Student: The target is bacterial holo-[acyl-carrier-protein] synthase, with this sequence: MISGTGIDIVEIDRIRESIEKNERFKSLVFSAEEIEYCEKQGAAYQSYAARFAAKEALFKALGTGWRGKLAFSEVSVENDQWGKPIIRLSGDTLKTVEALGSTNIHLSISHARAYATAVVIIEKLSQG

The starting design is a 63-residue minibinder: SRMTAEELARKVYEEDQPKDFFEAFDFAYEELKEDAKGELSEAEFFRKLARIFSILRPLLSAR

Backbone model:
Amino acid sequence: MISGTGIDIVEIDRIRESIEKNERFKSLVFSAEEIEYCEKQGAAYQSYAARFAAKEALFKALGTGWRGKLAFSEVSVENDQWGKPIIRLSGDTLKTVEALGSTNIHLSISHARAYATAVVIIEKLSQG
Amino acid sequence: SRMTAEELARKVYEEDQPKDFFEAFDFAYEELKEDAKGELSEAEFFRKLARIFSILRPLLSAR
């Protein structure tokens, strides 16, 4: 059963400007694993923007009501063995999502020259 | 005395009225920097900033 959906689109230049303006933006928003991955890419800001969009999409899919229990850096967009982007949760954000019961989180990312977008679908598993 | 993360988040939301996530981060950073007056360690500053932002971000998404 689908229990939530979220979509986000972000300008890559907005991400670049924020990272360049204040180094704390990067560390607040992105996990260490995401920073390491993005810094290895030739189009680092495209990769950062996609990950930002993914986190926003996840938070939209979860809805409201967590009262500040979700943190951007505790949502880490990583790649599986096939290179497919997946969401890994940690810390209090993981605990918040686990309190919803058994879920699968589905992610898809796309980008163009100026924009990155992400969609998240939260699937609630039966028998949780 | 120092404002709490909740008080700072509310101040940013109500007084600075950020239009999006990026403005919210900028205002939260500056408000915390001014409130702390250099008296927080780097780690304490980061943790409080993260807390302020975690409160502020859902308020922006609800609009």

Where do they meet?

Tutor: The structures and binding outcomes here are all predictions, with no measurements behind them. The site is mostly helical, a hydrophobic surface bordered by charges. The binder covers it with Phe21, Phe22 and Phe25 from helix 2, and Phe46, Leu49 and Phe53 from helix 3. Its Asp20, Asp26, Glu42 and Arg57 form salt bridges with target Arg14, Lys21, Arg24 and Glu56, respectively. Each mutant is made from, and compared with, the best design so far, called the reference.

Student: Does F22D help, hurt or make no difference?

Tutor: It is predicted to hurt badly. Binder Phe22 nestles among target Val10, Arg14, Ile15, Phe25 and Phe52, while the aspartate mutant cannot be placed reliably. Burying a small, charged group in this largely oily pocket is probably costly.

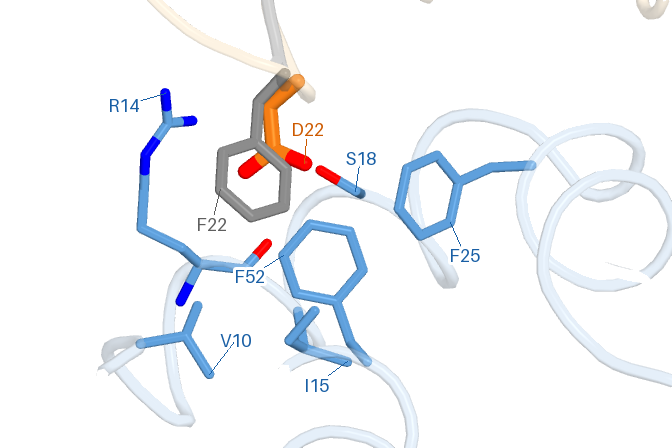
F22D is laid onto the reference pose, with the old side chain gray, the new one orange, and target residues including Val10, Ile15, Phe25 and Phe52 blue. Only one of the repeated predictions is pictured each time, with dashes for its possible hydrogen bonds; the text follows the consensus of the predictions, so the two can differ.

Student: After R57K, how well does the design bind?

Tutor: Probably about as well as before. On helix 3, lysine keeps arginine's salt bridge to target Glu56 and its contact with Phe72, losing only Phe59. The positive charge may be what matters most. The reference keeps arginine.

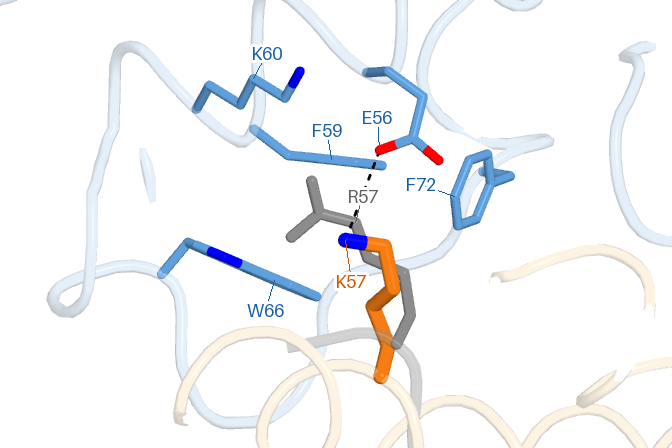
R57K is shown with target Glu56, Phe59 and Phe72.

Student: Is E42L affinity-enhancing, affinity-reducing or neutral?

Tutor: Affinity-reducing, by prediction. Glu42 on binder helix 3 pairs with target Arg24. The mutant has no dependable bound model, but leucine cannot form that salt bridge, which likely explains the loss.

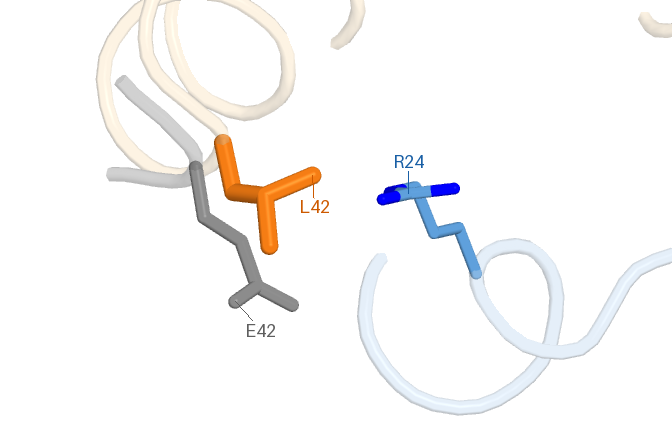
E42L is shown beside target Arg24.

Student: How would you rate P58I?

Tutor: Neutral, as modelled. Pro58 on binder helix 3 rests against Trp66 in a target loop. Isoleucine also reaches target Arg67, but the added contact brings no clear benefit, so proline stays.

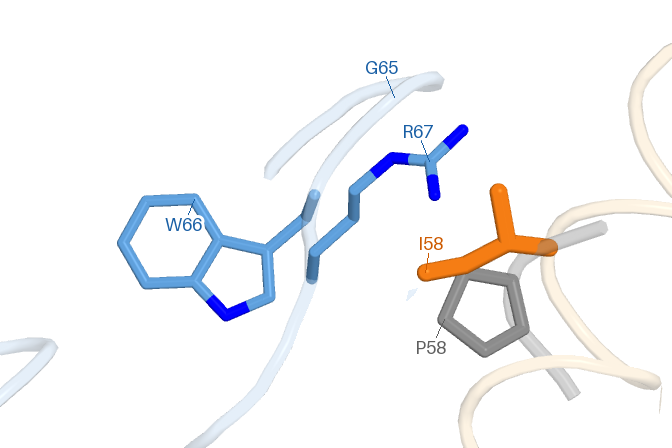
P58I is shown with target Gly65, Trp66 and Arg67.

Student: What happens to binding after F22L?

Tutor: It probably stays about the same. Leucine keeps the pocket contacts except target Val10, so a sizeable hydrophobic group seems sufficient. Elsewhere, binder Phe21 leaves target Phe25, and binder Phe25 and Glu42 lose their interactions with target Arg24, without an evident net cost. The reference is unchanged.

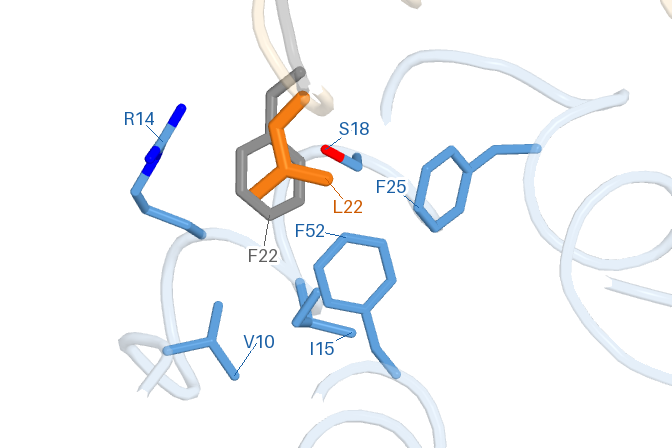
F22L is shown among target Val10, Arg14, Ile15, Phe25 and Phe52.

Student: How would you classify F22A?

Tutor: As strongly affinity-reducing in the prediction, with no trustworthy placement on the target. Alanine's methyl group presumably leaves empty the pocket that phenylalanine or leucine fills. Losing bulk appears harmful even when no charge is introduced.

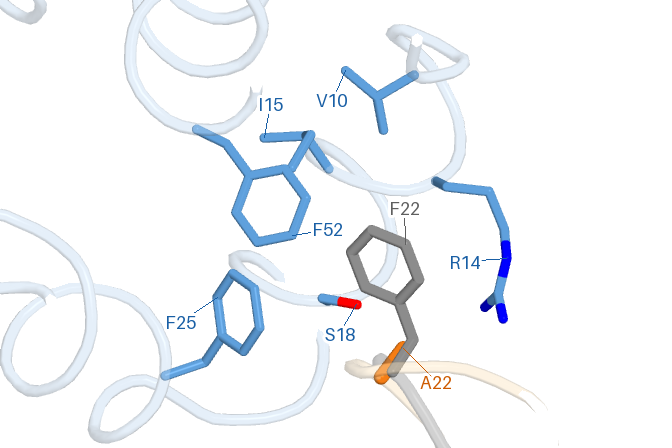
F22A is laid onto the reference pose among target Val10, Ile15, Phe25 and Phe52.

Student: Does the binder substitution F25I help, hurt or do neither?

Tutor: It is expected to hurt. The ring on helix 2 lies against target Asn22, Arg24, Phe25 and Leu28. With isoleucine the bound arrangement is uncertain; a shorter, branched side chain may not cover the same surface.

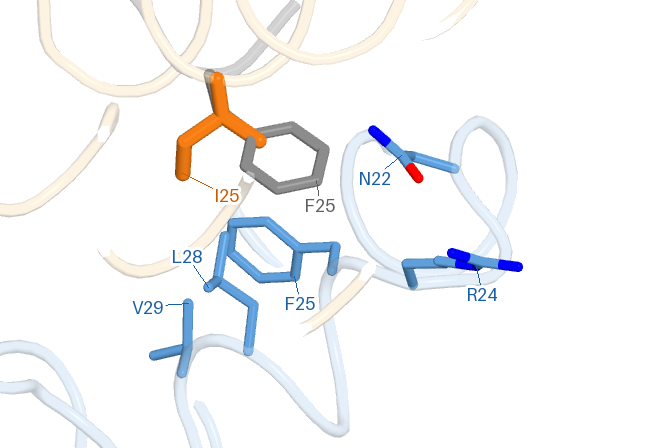
Binder F25I is shown with target Asn22, Arg24, Phe25, Leu28 and Val29.

Student: How well does the F25E mutant bind?

Tutor: Probably far less well than the reference, and no convincing complex emerges. Although target Arg24 offers a positive charge nearby, glutamate likely fits poorly beside the target's hydrophobic Phe25 and Leu28.

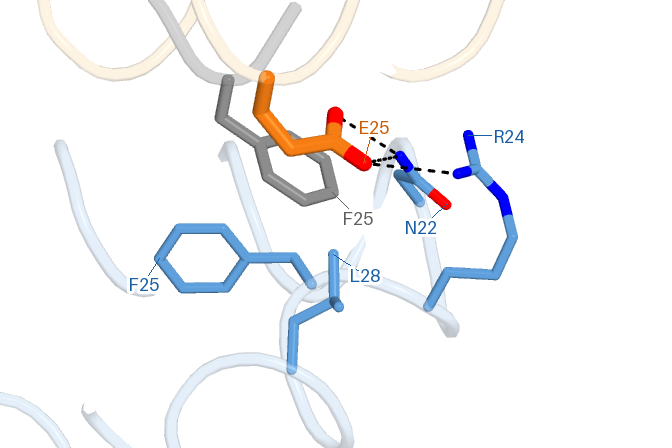
Binder F25E is shown with target Asn22, Arg24, Phe25 and Leu28.

Student: Which class does F25M fall into?

Tutor: Predicted affinity-reducing. Its contacts cannot be assigned reliably. Methionine is hydrophobic and flexible, so the result suggests that this patch favors the broad, flat ring itself. The starting design remains the reference.

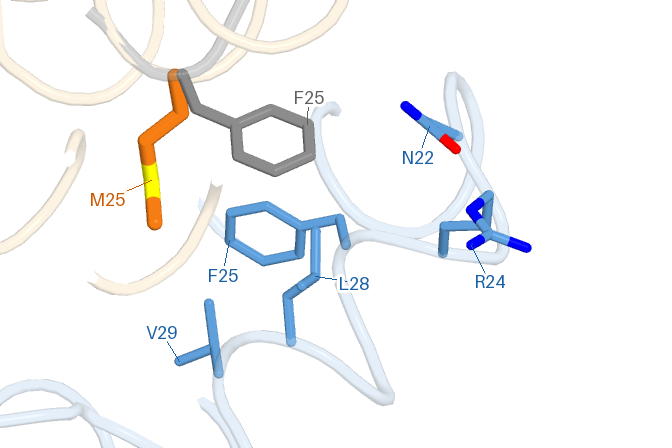
Binder F25M is shown near target Arg24, Phe25, Leu28 and Val29.

Student: What is your rating for S54N?

Tutor: Neutral, by prediction. Ser54 on binder helix 3 only grazes target Leu70, whereas asparagine leans on target Ala71. This looks like an exchange of minor contacts, and serine stays.

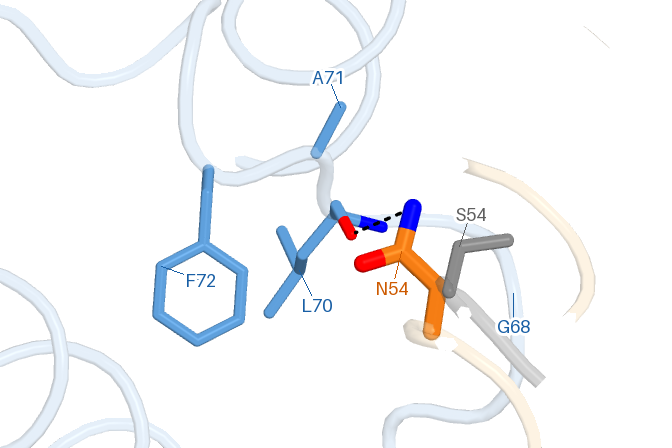
S54N is shown with target Gly68, Leu70, Ala71 and Phe72.

Student: After A50I, how does binding compare?

Tutor: It is probably much the same. Ala50 on binder helix 3 just brushes target Leu28, and isoleucine makes fuller contact. Several binder residues already cover that leucine, so another may add little. The substitution is not kept.

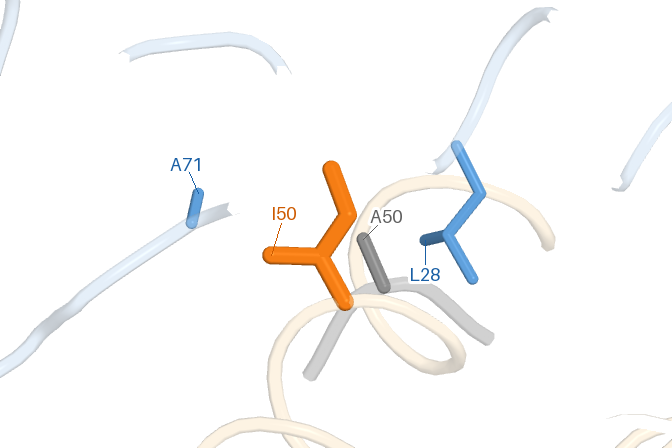
A50I is shown with target Leu28 and Ala71.

Student: Does F21L enhance affinity, reduce it or leave it alone?

Tutor: It enhances predicted affinity, and this mutant becomes the reference. Binder Phe21 contacts target Phe25, Val29, Phe52 and Phe72; leucine contacts Phe52 and Glu56. Elsewhere, binder Pro58 and Leu59 meet target Arg67, and binder Ser61 hydrogen-bonds to target Glu56, while binder Tyr29 and Pro58 lose target Asn22 and Trp66, respectively. The smaller side chain may let the helices settle more favorably.

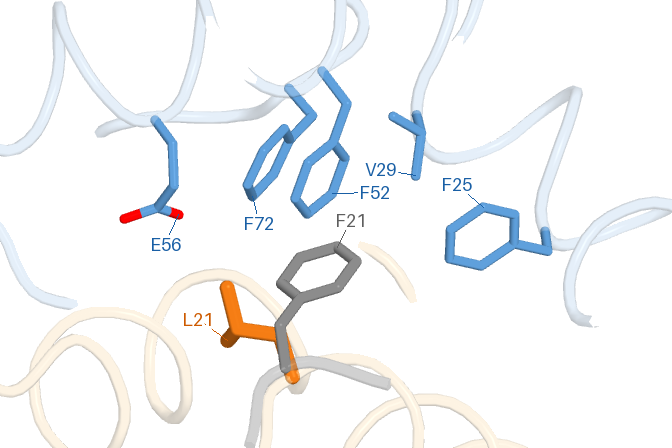
F21L is shown among target Phe25, Val29, Phe52, Glu56 and Phe72.

Student: Is P58Q helpful, harmful or neutral?

Tutor: Helpful, as modelled, and it joins Leu21 in the reference. Proline here touches target Arg67. Glutamine lies against both Trp66 and Arg67 and hydrogen-bonds to the backbone of target Trp66 and Gly68. Binder Arg51 loses its own bond to Gly68, and binder Arg57 and Leu59 lose packing against target Glu56 and Arg67, respectively. The amide may suit this loop because it bonds to the backbone as isoleucine's side chain cannot, though the isoleucine mutant comes from a different reference.

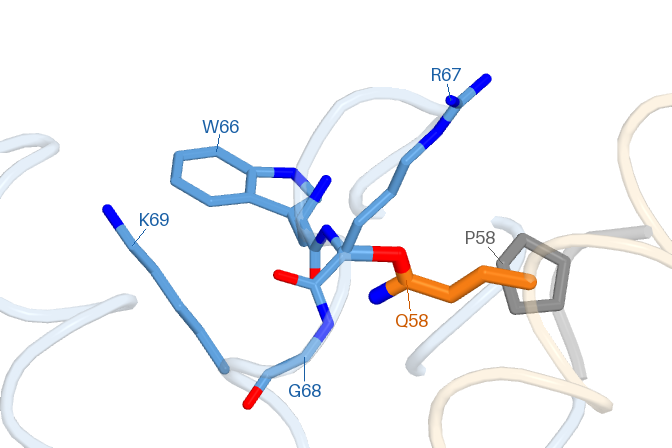
P58Q is shown with target Trp66, Arg67, Gly68 and Lys69.

Student: How well does the design bind with D20Y?

Tutor: Probably far less well. Asp20, in a binder loop, forms a salt bridge with target Arg14, and the tyrosine mutant has no well-defined position on the target. Losing the charge is a likely cause, though the extra bulk could contribute.

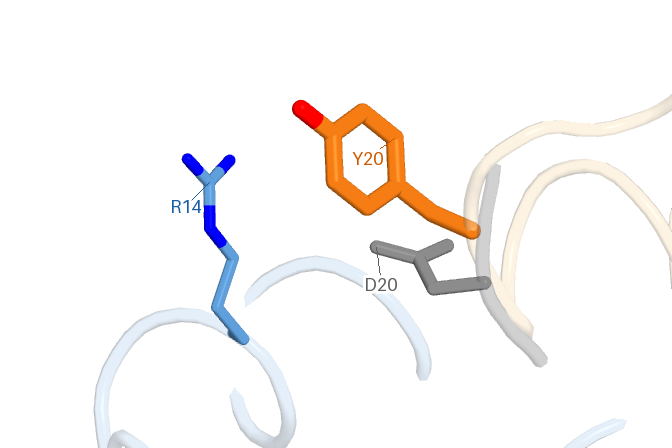
D20Y is shown beside target Arg14.

Student: How do you classify F25L in the binder?

Tutor: As sharply reducing predicted affinity. Leucine holds on to target Leu28 but loses Asn22, Arg24 and Phe25. Binder Leu21 also leaves target Phe52 and Glu56, and binder Phe22 trades target Val10 for Ser18. The ring seems to help seat its neighbors on helix 2.

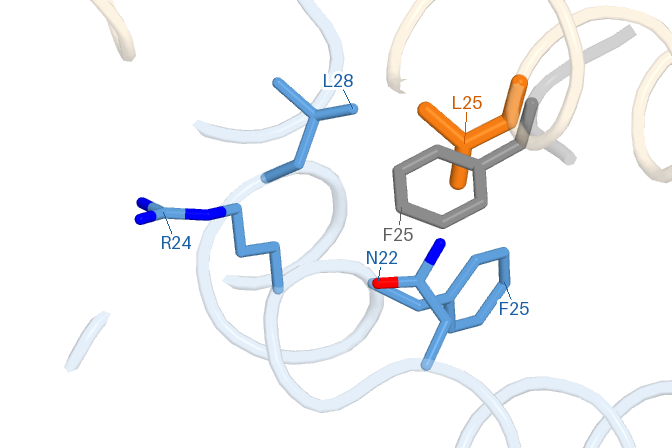
Binder F25L is shown with target Asn22, Arg24, Phe25 and Leu28.

Student: How does L21F rate?

Tutor: It is predicted to hurt greatly, so leucine stays. The restored phenylalanine touches target Glu56 but loses Phe52, and does not recover its original contacts. This agrees with F21L: the larger ring apparently fits less well, whether the binder has Pro58 or Gln58.

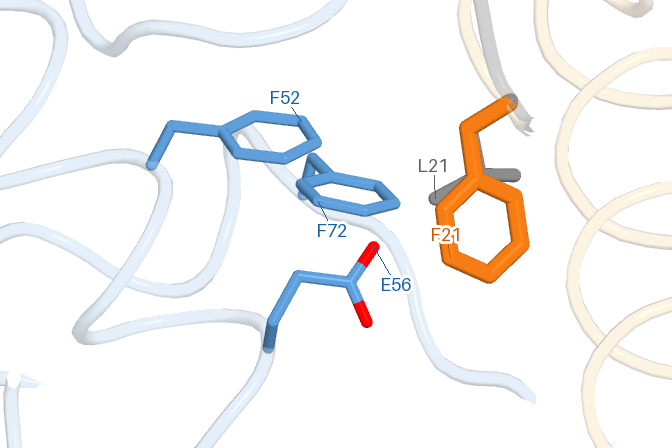
L21F is shown with target Phe52, Glu56 and Phe72.

Student: After F46M, how well does it bind?

Tutor: Probably better than before, and the substitution is kept. Phe46 on binder helix 3 contacts target Ser27 and Leu28, while methionine contacts Arg24 and Leu28. Its flexible chain may fit more easily along the hydrocarbon part of that arginine.

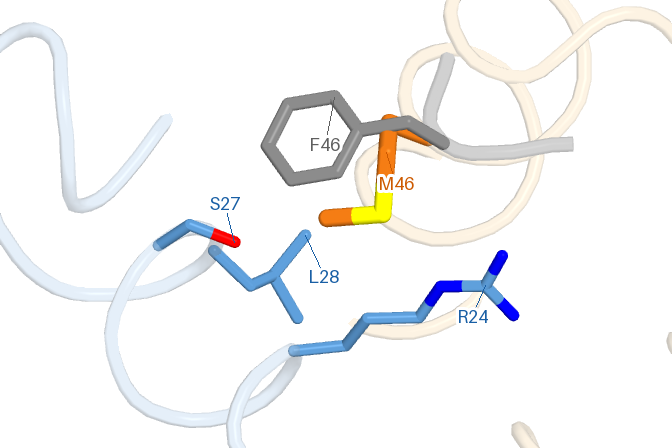
F46M is shown with target Arg24, Ser27 and Leu28.

Student: Which design ranks best overall?

Tutor: The one carrying F21L, F46M and P58Q. It is predicted to bind far better than the start, with a confidently modelled interface. Its sequence is: SRMTAEELARKVYEEDQPKDLFEAFDFAYEELKEDAKGELSEAEFMRKLARIFSILRQLLSAR

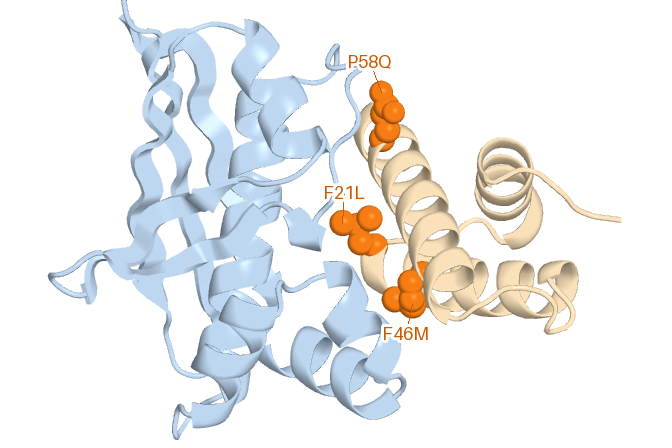
The whole final complex shows the target in pale blue and the binder in pale orange, with binder Leu21, Met46 and Gln58 as orange spheres.

Student: What does this target want from a binder?

Tutor: The predictions favor a hydrophobic center with a particular shape at each position. On binder helix 2, position 22 needs enough nonpolar bulk for the pocket around target Ile15 and Phe52, and either phenylalanine or leucine serves. Position 25 favors phenylalanine over every alternative tried, whereas position 21 favors leucine. On helix 3, methionine is preferred at 46. Binder Leu49 and Phe53 also cover target Leu28, although no mutant tests them.

Around that center, the predictions favor matched polar groups: binder Asp20 facing target Arg14, Glu42 facing target Arg24, arginine or lysine at 57 facing target Glu56, and Gln58 bonding to the backbone of target Trp66.

They argue against small or acidic side chains at binder position 22, giving up the ring at 25, restoring the ring at 21, and replacing the acids at 20 and 42 with bulky uncharged residues. Simply adding packing at 50, 54 or 58 brings no clear predicted gain.